# Nanobody substitutions at a predicted interface with ribonuclease VapC

The target was ribonuclease VapC from Cyanophyceae.

Target sequence: MTYLLDSNVCIRLINNSSRAVTTRLAAQQPEDIYVSTITQLELYYGAYRSAQHSRNLEILQRFFSQFTIISLEPETARVAGRIRAELAAIGKPIGPNDLQIAAIAVANNLILVTHNVREFNRVNGLLLEDWDQEEA

Starting nanobody, numbered sequentially along the chain: QVQLQESGGGLVQPGGSLRLSCAASGSTFDDILVGWYRQVPGKERELVATIDSDDDAEFADSARGRFTISRGNAKNTVYLQMNNLKPEDTAVYYCWSYSYDYGPFLTWGQGTQVTVSS

The predicted pose of the binder on its target:
């Protein structure tokens, strides 16, 4: 199974705020875990806004070094356009960063790990897991 | 950076017991989550047990009631006591930890073989 972590899941790992998420991650092989450059952007923004820039940047660099980093590619842009149009047609748009993360997951056949299931569940073709819940 | 060294694996008869050890070097297991998973070649990894900094243990259904997990007095060792072993417990057992030495980082050991056969 190959997974893409959303930004909030990464924050919970960094802050050690969910035993369930950490335990599920520990059971995966490192090469099966992806983090997008969109998530990097969001977390680096947070670090540069903090009172402790240097420490938070070091934490992020070490955290990201464990995972495979994935970017939005040209084919992914086509997928993002489709998703945006589909959600607009039902009057339920998604935020632009979440749209890109969802498109990366769909285009690369990754399971998106997120606690925000209600928002992402609207995206056709997106596989989701919520690691903050016990396995069914 | 924390490094993990597993020991205590081996060959045992059904119904027997083994105690696996996971020793940390470079730091202790204070304020971290530690656990064990096991893997049979060609199969997915299976969580076995975890222990948090408050010594709260959690177990997979396959281990509950037969296995216990504990910390050593020096807080640099975690034990997995495996009782009433069955052939289906045969696997490589891996210790893992999530620690904050030099930032949050997930670490795995090299694994120790447990073989349960008559």
């Amino acid at each position: 199974m190959t997974y893409l972590l959303d930004s909030n899941v990464c924050i919970r790992l960094i802050n050690n705020s969910s035993r369930a998420v950490t335990t599920r991650l520990a059971a995966q092989q490192p090469e099966d875990i992806y983090v997008s450059t969109i998530t990097q952007l969001e977390l680096y923004y947070g670090a540069y806004r903090s009172a402790q820039h240097s420490r938070n940047l070091e934490i992020l660099q070490r955290f990201f070094s464990q995972f495979t980093i994935i970017s939005l590619e040209p084919e992914t842009a086509r997928v993002a356009g489709r998703i945006r149009a589909e959600l607009a047609a039902i009057g339920k748009p998604i935020g632009p960063n979440d749209l890109q993360i969802a498109a990366i997951a769909v285009a690369n056949n990754l399971i998106l790990v997120t606690h925000n299931v209600r928002e992402f569940n609207r995206v056709n073709g997106l596989l989701l897991e919520d690691w903050d819940q016990e396995e069914a | 950076q924390v490094q993990l060294q597993e020991s205590g694996g081996g060959l045992v008869q059904p119904g027997g017991s083994l105690r696996l050890s996971c020793a940390a070097s470079g730091s202790t297991f204070d304020d971290i989550l530690v656990g064990w998973y096991r893997q049979v070649p060609g199969k997915e990894r299976e969580l076995v047990a975890t222990i948090d900094s408050d010594d709260d243990a959690e177990f997979a259904d396959s281990a509950r009631g037969r296995f216990t997990i504990s910390r050593g007095n020096a807080k640099n060792t975690v034990y997995l006591q495996m009782n009433n072993l069955k052939p289906e417990d045969t696997a490589v057992y891996y210790c893992w930890s999530y620690s904050y030495d030099y930032g949050p980082f997930l670490t795995w050991g090299q694994g120790t073989q447990v073989t349960v056969s008559s």

All structures and effects reported here came from computational prediction, and none was measured.

## CDR3 and its neighboring loops

Round 1 changed binder Asp56 to Asn and Gly103 to Phe. Asp56 had formed a backbone hydrogen bond to target Arg19, and Gly103 had grazed target Arg62. Predicted affinity decreased, so the starting design remained the incumbent. Asn56 kept the bond and Phe103 lay against Arg62, but binder Pro104 left target Ile14 and Ile59, suggesting that the ring displaced the loop.

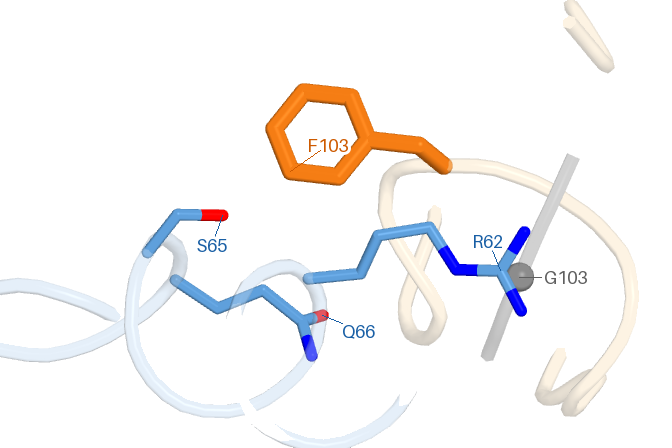
Gly103 to Phe near target Arg62, Ser65 and Gln66, with the old binder overlaid on the new pose (old side chain gray, new orange, target residues blue). Only one of the repeated predictions is pictured each time, with dashes for its possible hydrogen bonds; the text counts only contacts that most of the models share.

Round 2 changed Asp101 to Glu and Leu106 to Phe. Asp101 had skimmed target Arg62, while Leu106 had contacted target Leu25, Ala26 and Gln66. The pair was favored by the calculation and carried forward. Glu101 made no stable contact, whereas Phe106 kept the leucine's partners and added target Leu13 and Thr22. The larger ring probably filled this mostly nonpolar patch better, although neither substitution was tested alone.

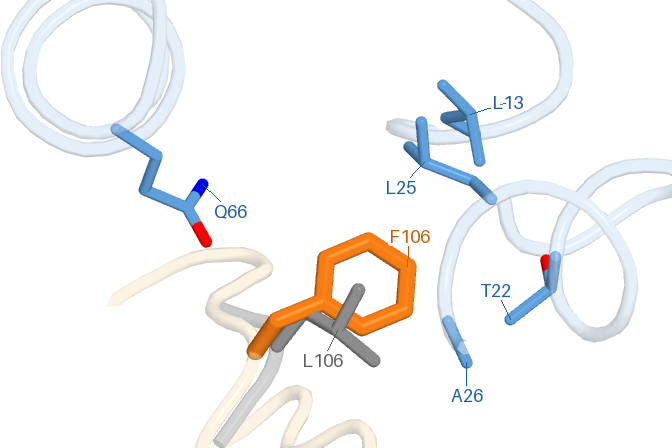
Leu106 to Phe with target Leu13, Thr22, Leu25, Ala26 and Gln66.

In round 3, binder Ile32, which had no persistent target contact, was changed to Asp. Predicted binding improved, giving a new incumbent. Asp32 also stayed off the target, so its own contacts did not explain the gain. The effect may have been indirect: binder Phe105 took over target Ile14 and Ile59 from Pro104 and also reached target Phe63.

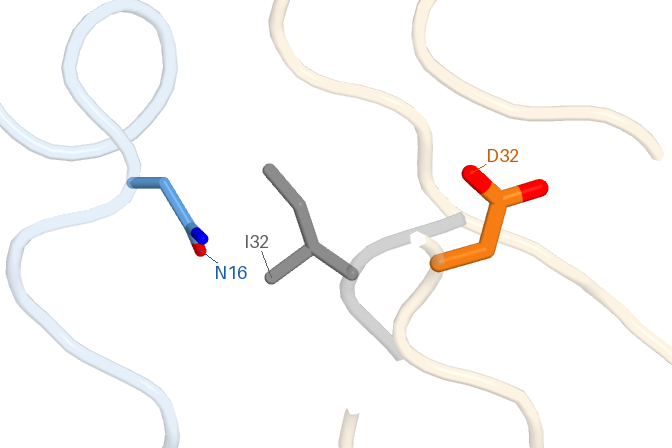
Ile32 to Asp, shown with target Asn16.

## The hydrophobic contacts of CDR3

Round 4 combined Glu58 to Val with Phe105 to Asp. Glu58 had formed a salt bridge with target Arg19, and Phe105 had covered target Ile14, Ile59 and Phe63. Predicted affinity decreased sharply, and both were discarded. Val58 touched Arg19 without the bridge, and Asp105 lay against target Arg62. Removing a ring from a hydrophobic patch was a plausible cost, but could not be separated from the lost charge pair.

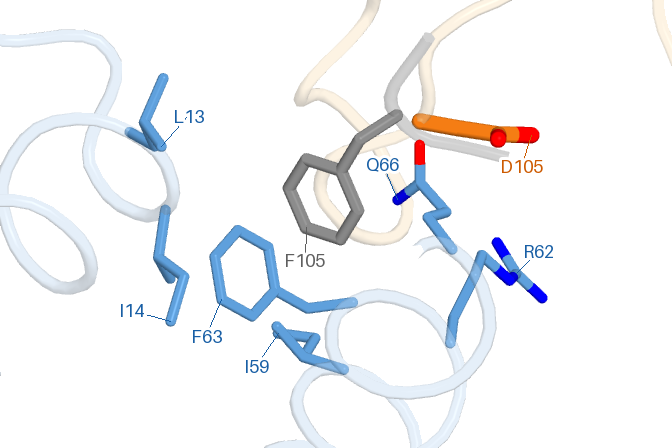
Phe105 to Asp with target Ile14, Ile59, Arg62 and Phe63.

Round 5 tested Gly103 to Asp, where the glycine backbone had hydrogen-bonded to target Arg62. The substitution was disfavored by the calculation and dropped. Asp103 rested against Arg62 with neither that bond nor a salt bridge, while binder Phe105 lost target Ile59 and Phe106 lost target Phe67. A nearby opposite charge apparently did not compensate for disturbed packing.

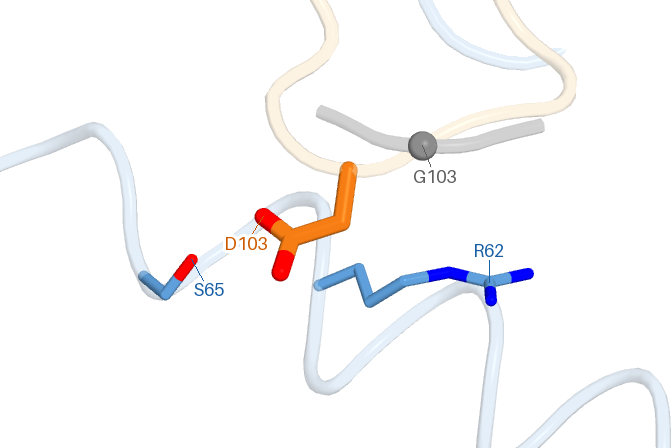
Gly103 to Asp with target Arg62 and Ser65.

Round 6 changed Phe105 to Thr and Phe106 to Val. The first ring had contacted target Ile14, Ile59 and Phe63, and the second target Leu13, Thr22, Leu25, Ala26 and Phe67. The pair was expected to reduce affinity, and the incumbent stood. Thr105 met only target Gln66, and the packing of Val106 shrank to Leu25 and Ala26. These short side chains probably could not span the nonpolar surface.

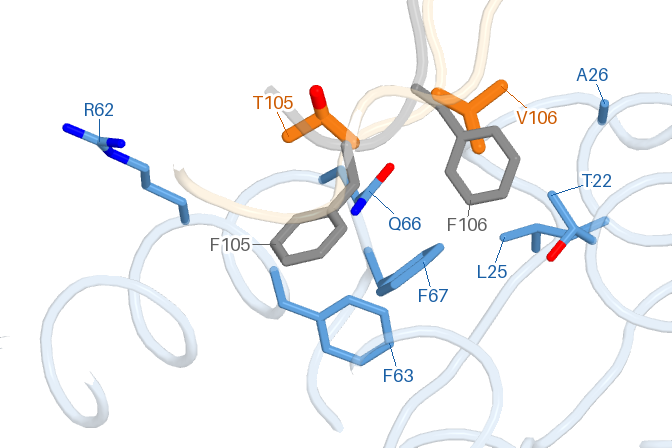
Phe105 to Thr and Phe106 to Val with target Leu25, Ala26, Phe63, Gln66 and Phe67.

Round 7 changed only Phe106 to Arg, replacing the ring that lay among target Leu13, Leu25, Ala26 and Phe67. This was predicted to be severely damaging and was rejected. The complex could not be modelled reliably, leaving the new contacts unknown. Burying a charge among nonpolar residues was the likely penalty.

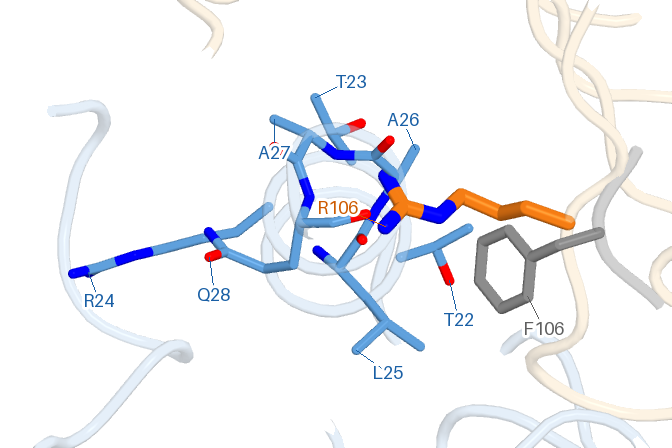
Phe106 to Arg, overlaid on the earlier design's pose, with target Thr22 through Gln28.

## Contacts around target Asn16, Arg19 and Arg62

Round 8 changed Leu33 to Val, Glu58 to Asp and Pro104 to Ser. Leu33 had touched target Arg19 and Thr22, Glu58 had paired with Arg19, and Pro104 had brushed target Gln66. Predicted binding was greatly reduced, and none was kept. No dependable binding geometry emerged. Shorter side chains around Arg19 and a looser CDR3 could each have contributed.

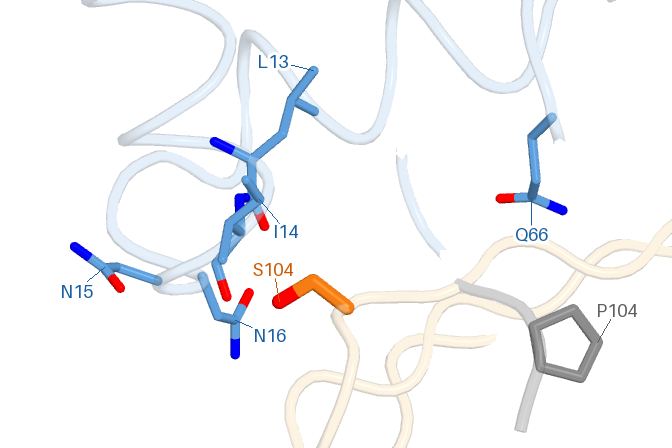
Pro104 to Ser, overlaid on the earlier design's pose, with target Leu13 through Asn16 and Gln66.

Round 9 changed Trp96 to Val and Tyr98 to Asn. Trp96 had rested on target Thr23 and Ala26; Tyr98 had contacted target Asn16 and Thr22 and hydrogen-bonded to the backbone of target Leu13. The calculation disfavored the pair, leaving the incumbent in place. Val96 retained only Ala26, and Asn98 only Thr22, suggesting that the smaller residues covered too little of the helix.

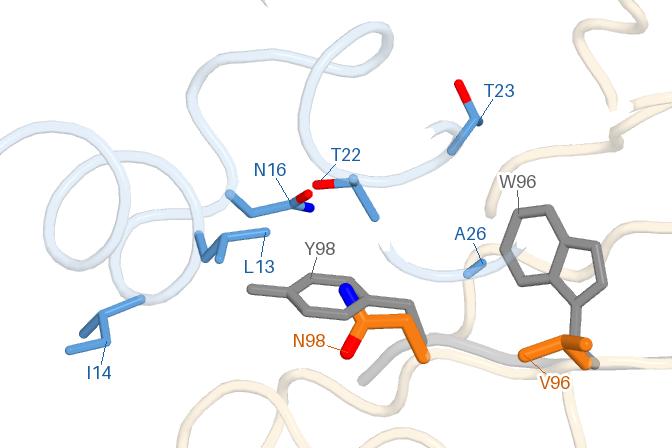
Trp96 to Val and Tyr98 to Asn with target Leu13, Asn16, Thr22, Thr23 and Ala26.

Round 10 introduced Tyr100 to Phe and Tyr102 to Gly. Tyr100 had leaned on target Asn16, while Tyr102 had scarcely reached target Arg62. Predicted binding was essentially unchanged, and the incumbent was retained. Phe100 still met Asn16, and the Gly102 backbone hydrogen-bonded to Arg62. Neither the hydroxyl at 100 nor the ring at 102 appeared essential.

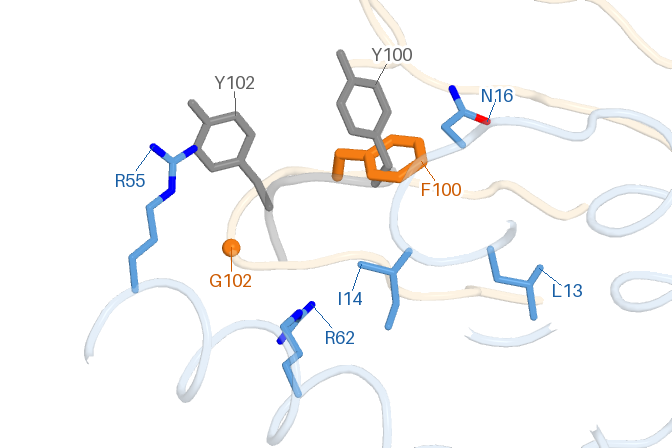
Tyr100 to Phe and Tyr102 to Gly with target Asn16, Arg55 and Arg62.

Round 11 changed Gly103 to Gln and Phe105 to Trp. Gly103 had hydrogen-bonded to target Arg62, and Phe105 had covered target Ile14, Ile59 and Phe63. Predicted affinity decreased, and the pair was set aside. Trp105 kept those partners and added a backbone hydrogen bond to target Gln66, but Gln103 made no lasting contact. Either the lost Arg62 bond or the bulkier indole may have been responsible.

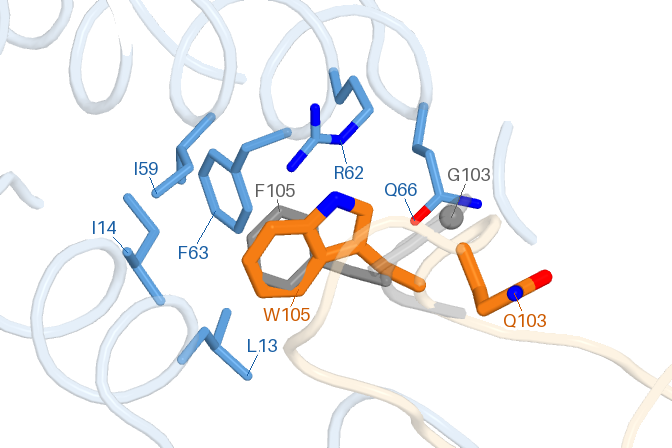
Gly103 to Gln and Phe105 to Trp with target Ile14, Ile59, Arg62, Phe63 and Gln66.

Round 12 combined Asp52 to Glu, Tyr100 to Glu and Gly103 to Ile. The old residues had, respectively, salt-bridged target Arg19, contacted target Asn16 and hydrogen-bonded to target Arg62. The set was strongly disfavored by the calculation and abandoned. The binder's placement was too uncertain to assign contacts or a cause, though disturbing several sites together may have been too much to accommodate.

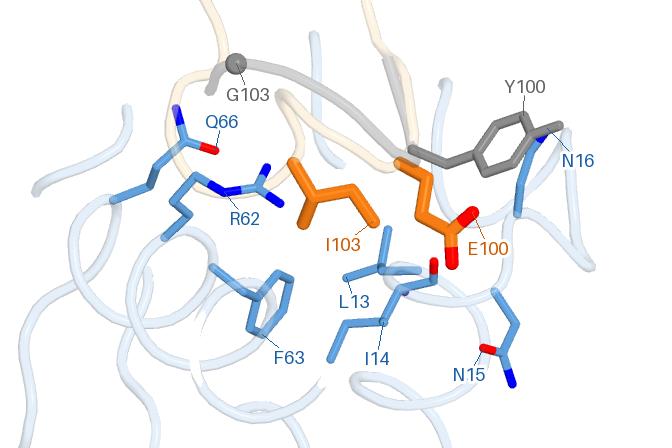
Tyr100 to Glu and Gly103 to Ile, overlaid on the earlier design's pose, with target Ile14, Asn16, Arg62 and Phe63.

## CDR2 and the CDR3 tip

Round 13 changed Glu58 to Lys and Tyr102 to Ser. Glu58 had been salt-bridged to target Arg19, and Tyr102 had lightly touched target Arg62. The pair was predicted to be advantageous and entered the incumbent. Although close to the like-charged Arg19, Lys58 formed a salt bridge with target Glu134 and contacted target Ala136, while binder Asp56 gained a bridge to Arg19. Ser102 remained peripheral. The new charge pairs plausibly outweighed the repulsion, but the lysine was not tested alone.

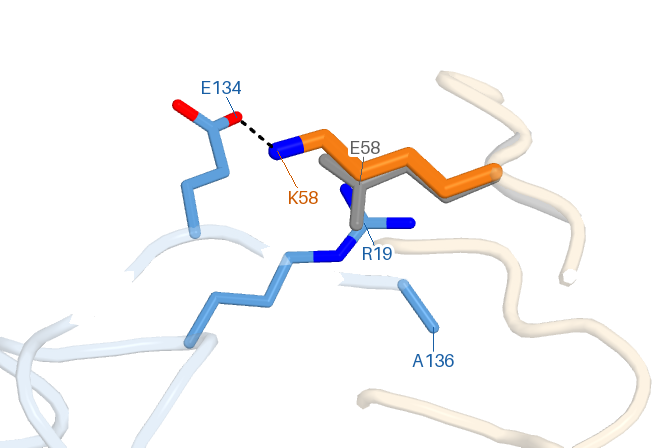
Glu58 to Lys with target Arg19, Glu134 and Ala136.

Round 14 changed Tyr100 to Arg and Pro104 to Gln. Tyr100 had lain against target Asn16, and Pro104 had grazed target Gln66. Predicted binding was reduced, so the incumbent stayed. Arg100 hydrogen-bonded to the backbone of target Ile14 and touched target Asn15, but approached target Arg55; the Gln104 backbone bonded to Gln66. Charge repulsion or the loss of proline's rigidity may have outweighed these bonds.

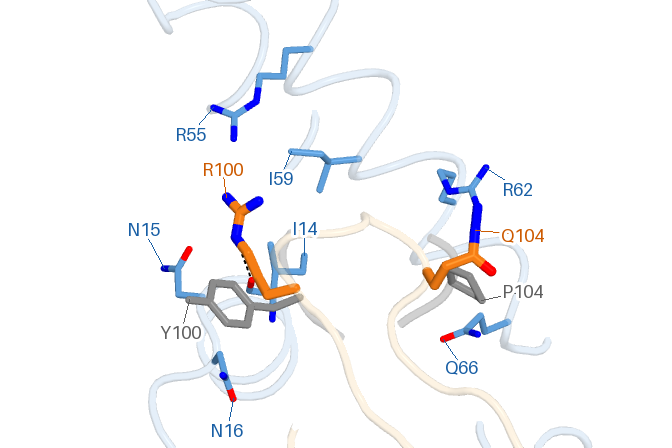
Tyr100 to Arg and Pro104 to Gln with target Ile14, Asn15, Asn16, Arg55 and Gln66.

Round 15 combined Tyr100 to Arg, Gly103 to Leu and Pro104 to Gln, at positions that had met target Asn16, Arg62 and, marginally, Gln66. Predicted affinity increased, and all were carried forward. Leu103 settled on target Ile14 and Ile59 and made a backbone hydrogen bond to Gln66, whereas Arg100 and Gln104 hardly touched the target. Only the leucine distinguished this variant from round 14, so it accounted for the difference between them. It probably succeeded by reaching a hydrophobic patch that Phe, Asp and Gln had missed in earlier backgrounds; the Ile variant had given no interpretable structure.

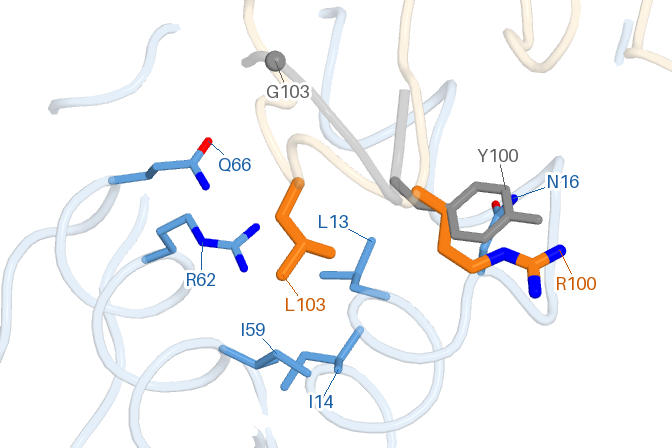
Gly103 to Leu and Tyr100 to Arg, with the old binder overlaid on the new pose, near target Ile14, Asn16, Ile59 and Gln66.

Round 16 changed Thr50 to Ile, Lys58 to Gly and Phe106 to Ala. Thr50 had hydrogen-bonded to target Arg19, Lys58 had paired with target Glu134, and Phe106 had covered target Leu25, Ala26, Pro30 and Phe67. The combination was expected to reduce affinity greatly and was not adopted. No trustworthy complex was obtained, presumably because polar and hydrophobic anchors were removed together.

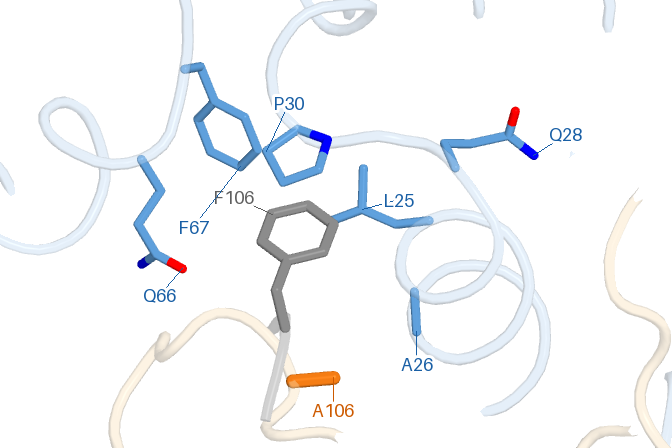
Phe106 to Ala, overlaid on the earlier design's pose, with target Leu25, Ala26, Pro30 and Phe67.

## The interface as a whole

The round 15 design was the best overall, with predicted binding greatly improved over the start. It carried Ile32 to Asp, Glu58 to Lys, Tyr100 to Arg, Asp101 to Glu, Tyr102 to Ser, Gly103 to Leu, Pro104 to Gln and Leu106 to Phe.

Final sequence: QVQLQESGGGLVQPGGSLRLSCAASGSTFDDDLVGWYRQVPGKERELVATIDSDDDAKFADSARGRFTISRGNAKNTVYLQMNNLKPEDTAVYYCWSYSRESLQFFTWGQGTQVTVSS

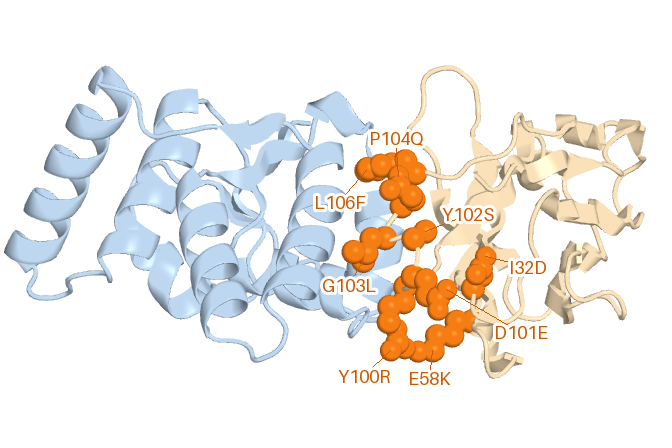
The final complex, with the target pale blue, the binder pale orange and side chains that differ from the start as orange spheres.

The predictions favored large hydrophobic CDR3 side chains spread across the target's helices. In the final model, binder Leu103 covered target Ile14 and Ile59, Phe105 had shifted onto target Leu13, Thr22, Leu25, Phe63 and Phe67, and Phe106 extended the patch to target Ala26 and Pro30. The binder aromatics Trp96 and Tyr98 supported this core. Polar contacts centered on target Arg19, held by binder Thr50 and the acidic Asp52 and Asp56, while a lysine at binder position 58 reached target Glu134.

Binder positions 100 to 102 accepted some variation, and Asp was preferred to Ile at 32 despite making no stable contact. The calculation disfavored variants with Asp at 103 or 105, Arg at 106, or small residues in place of the core aromatics, although most of these changes were tested only in combination.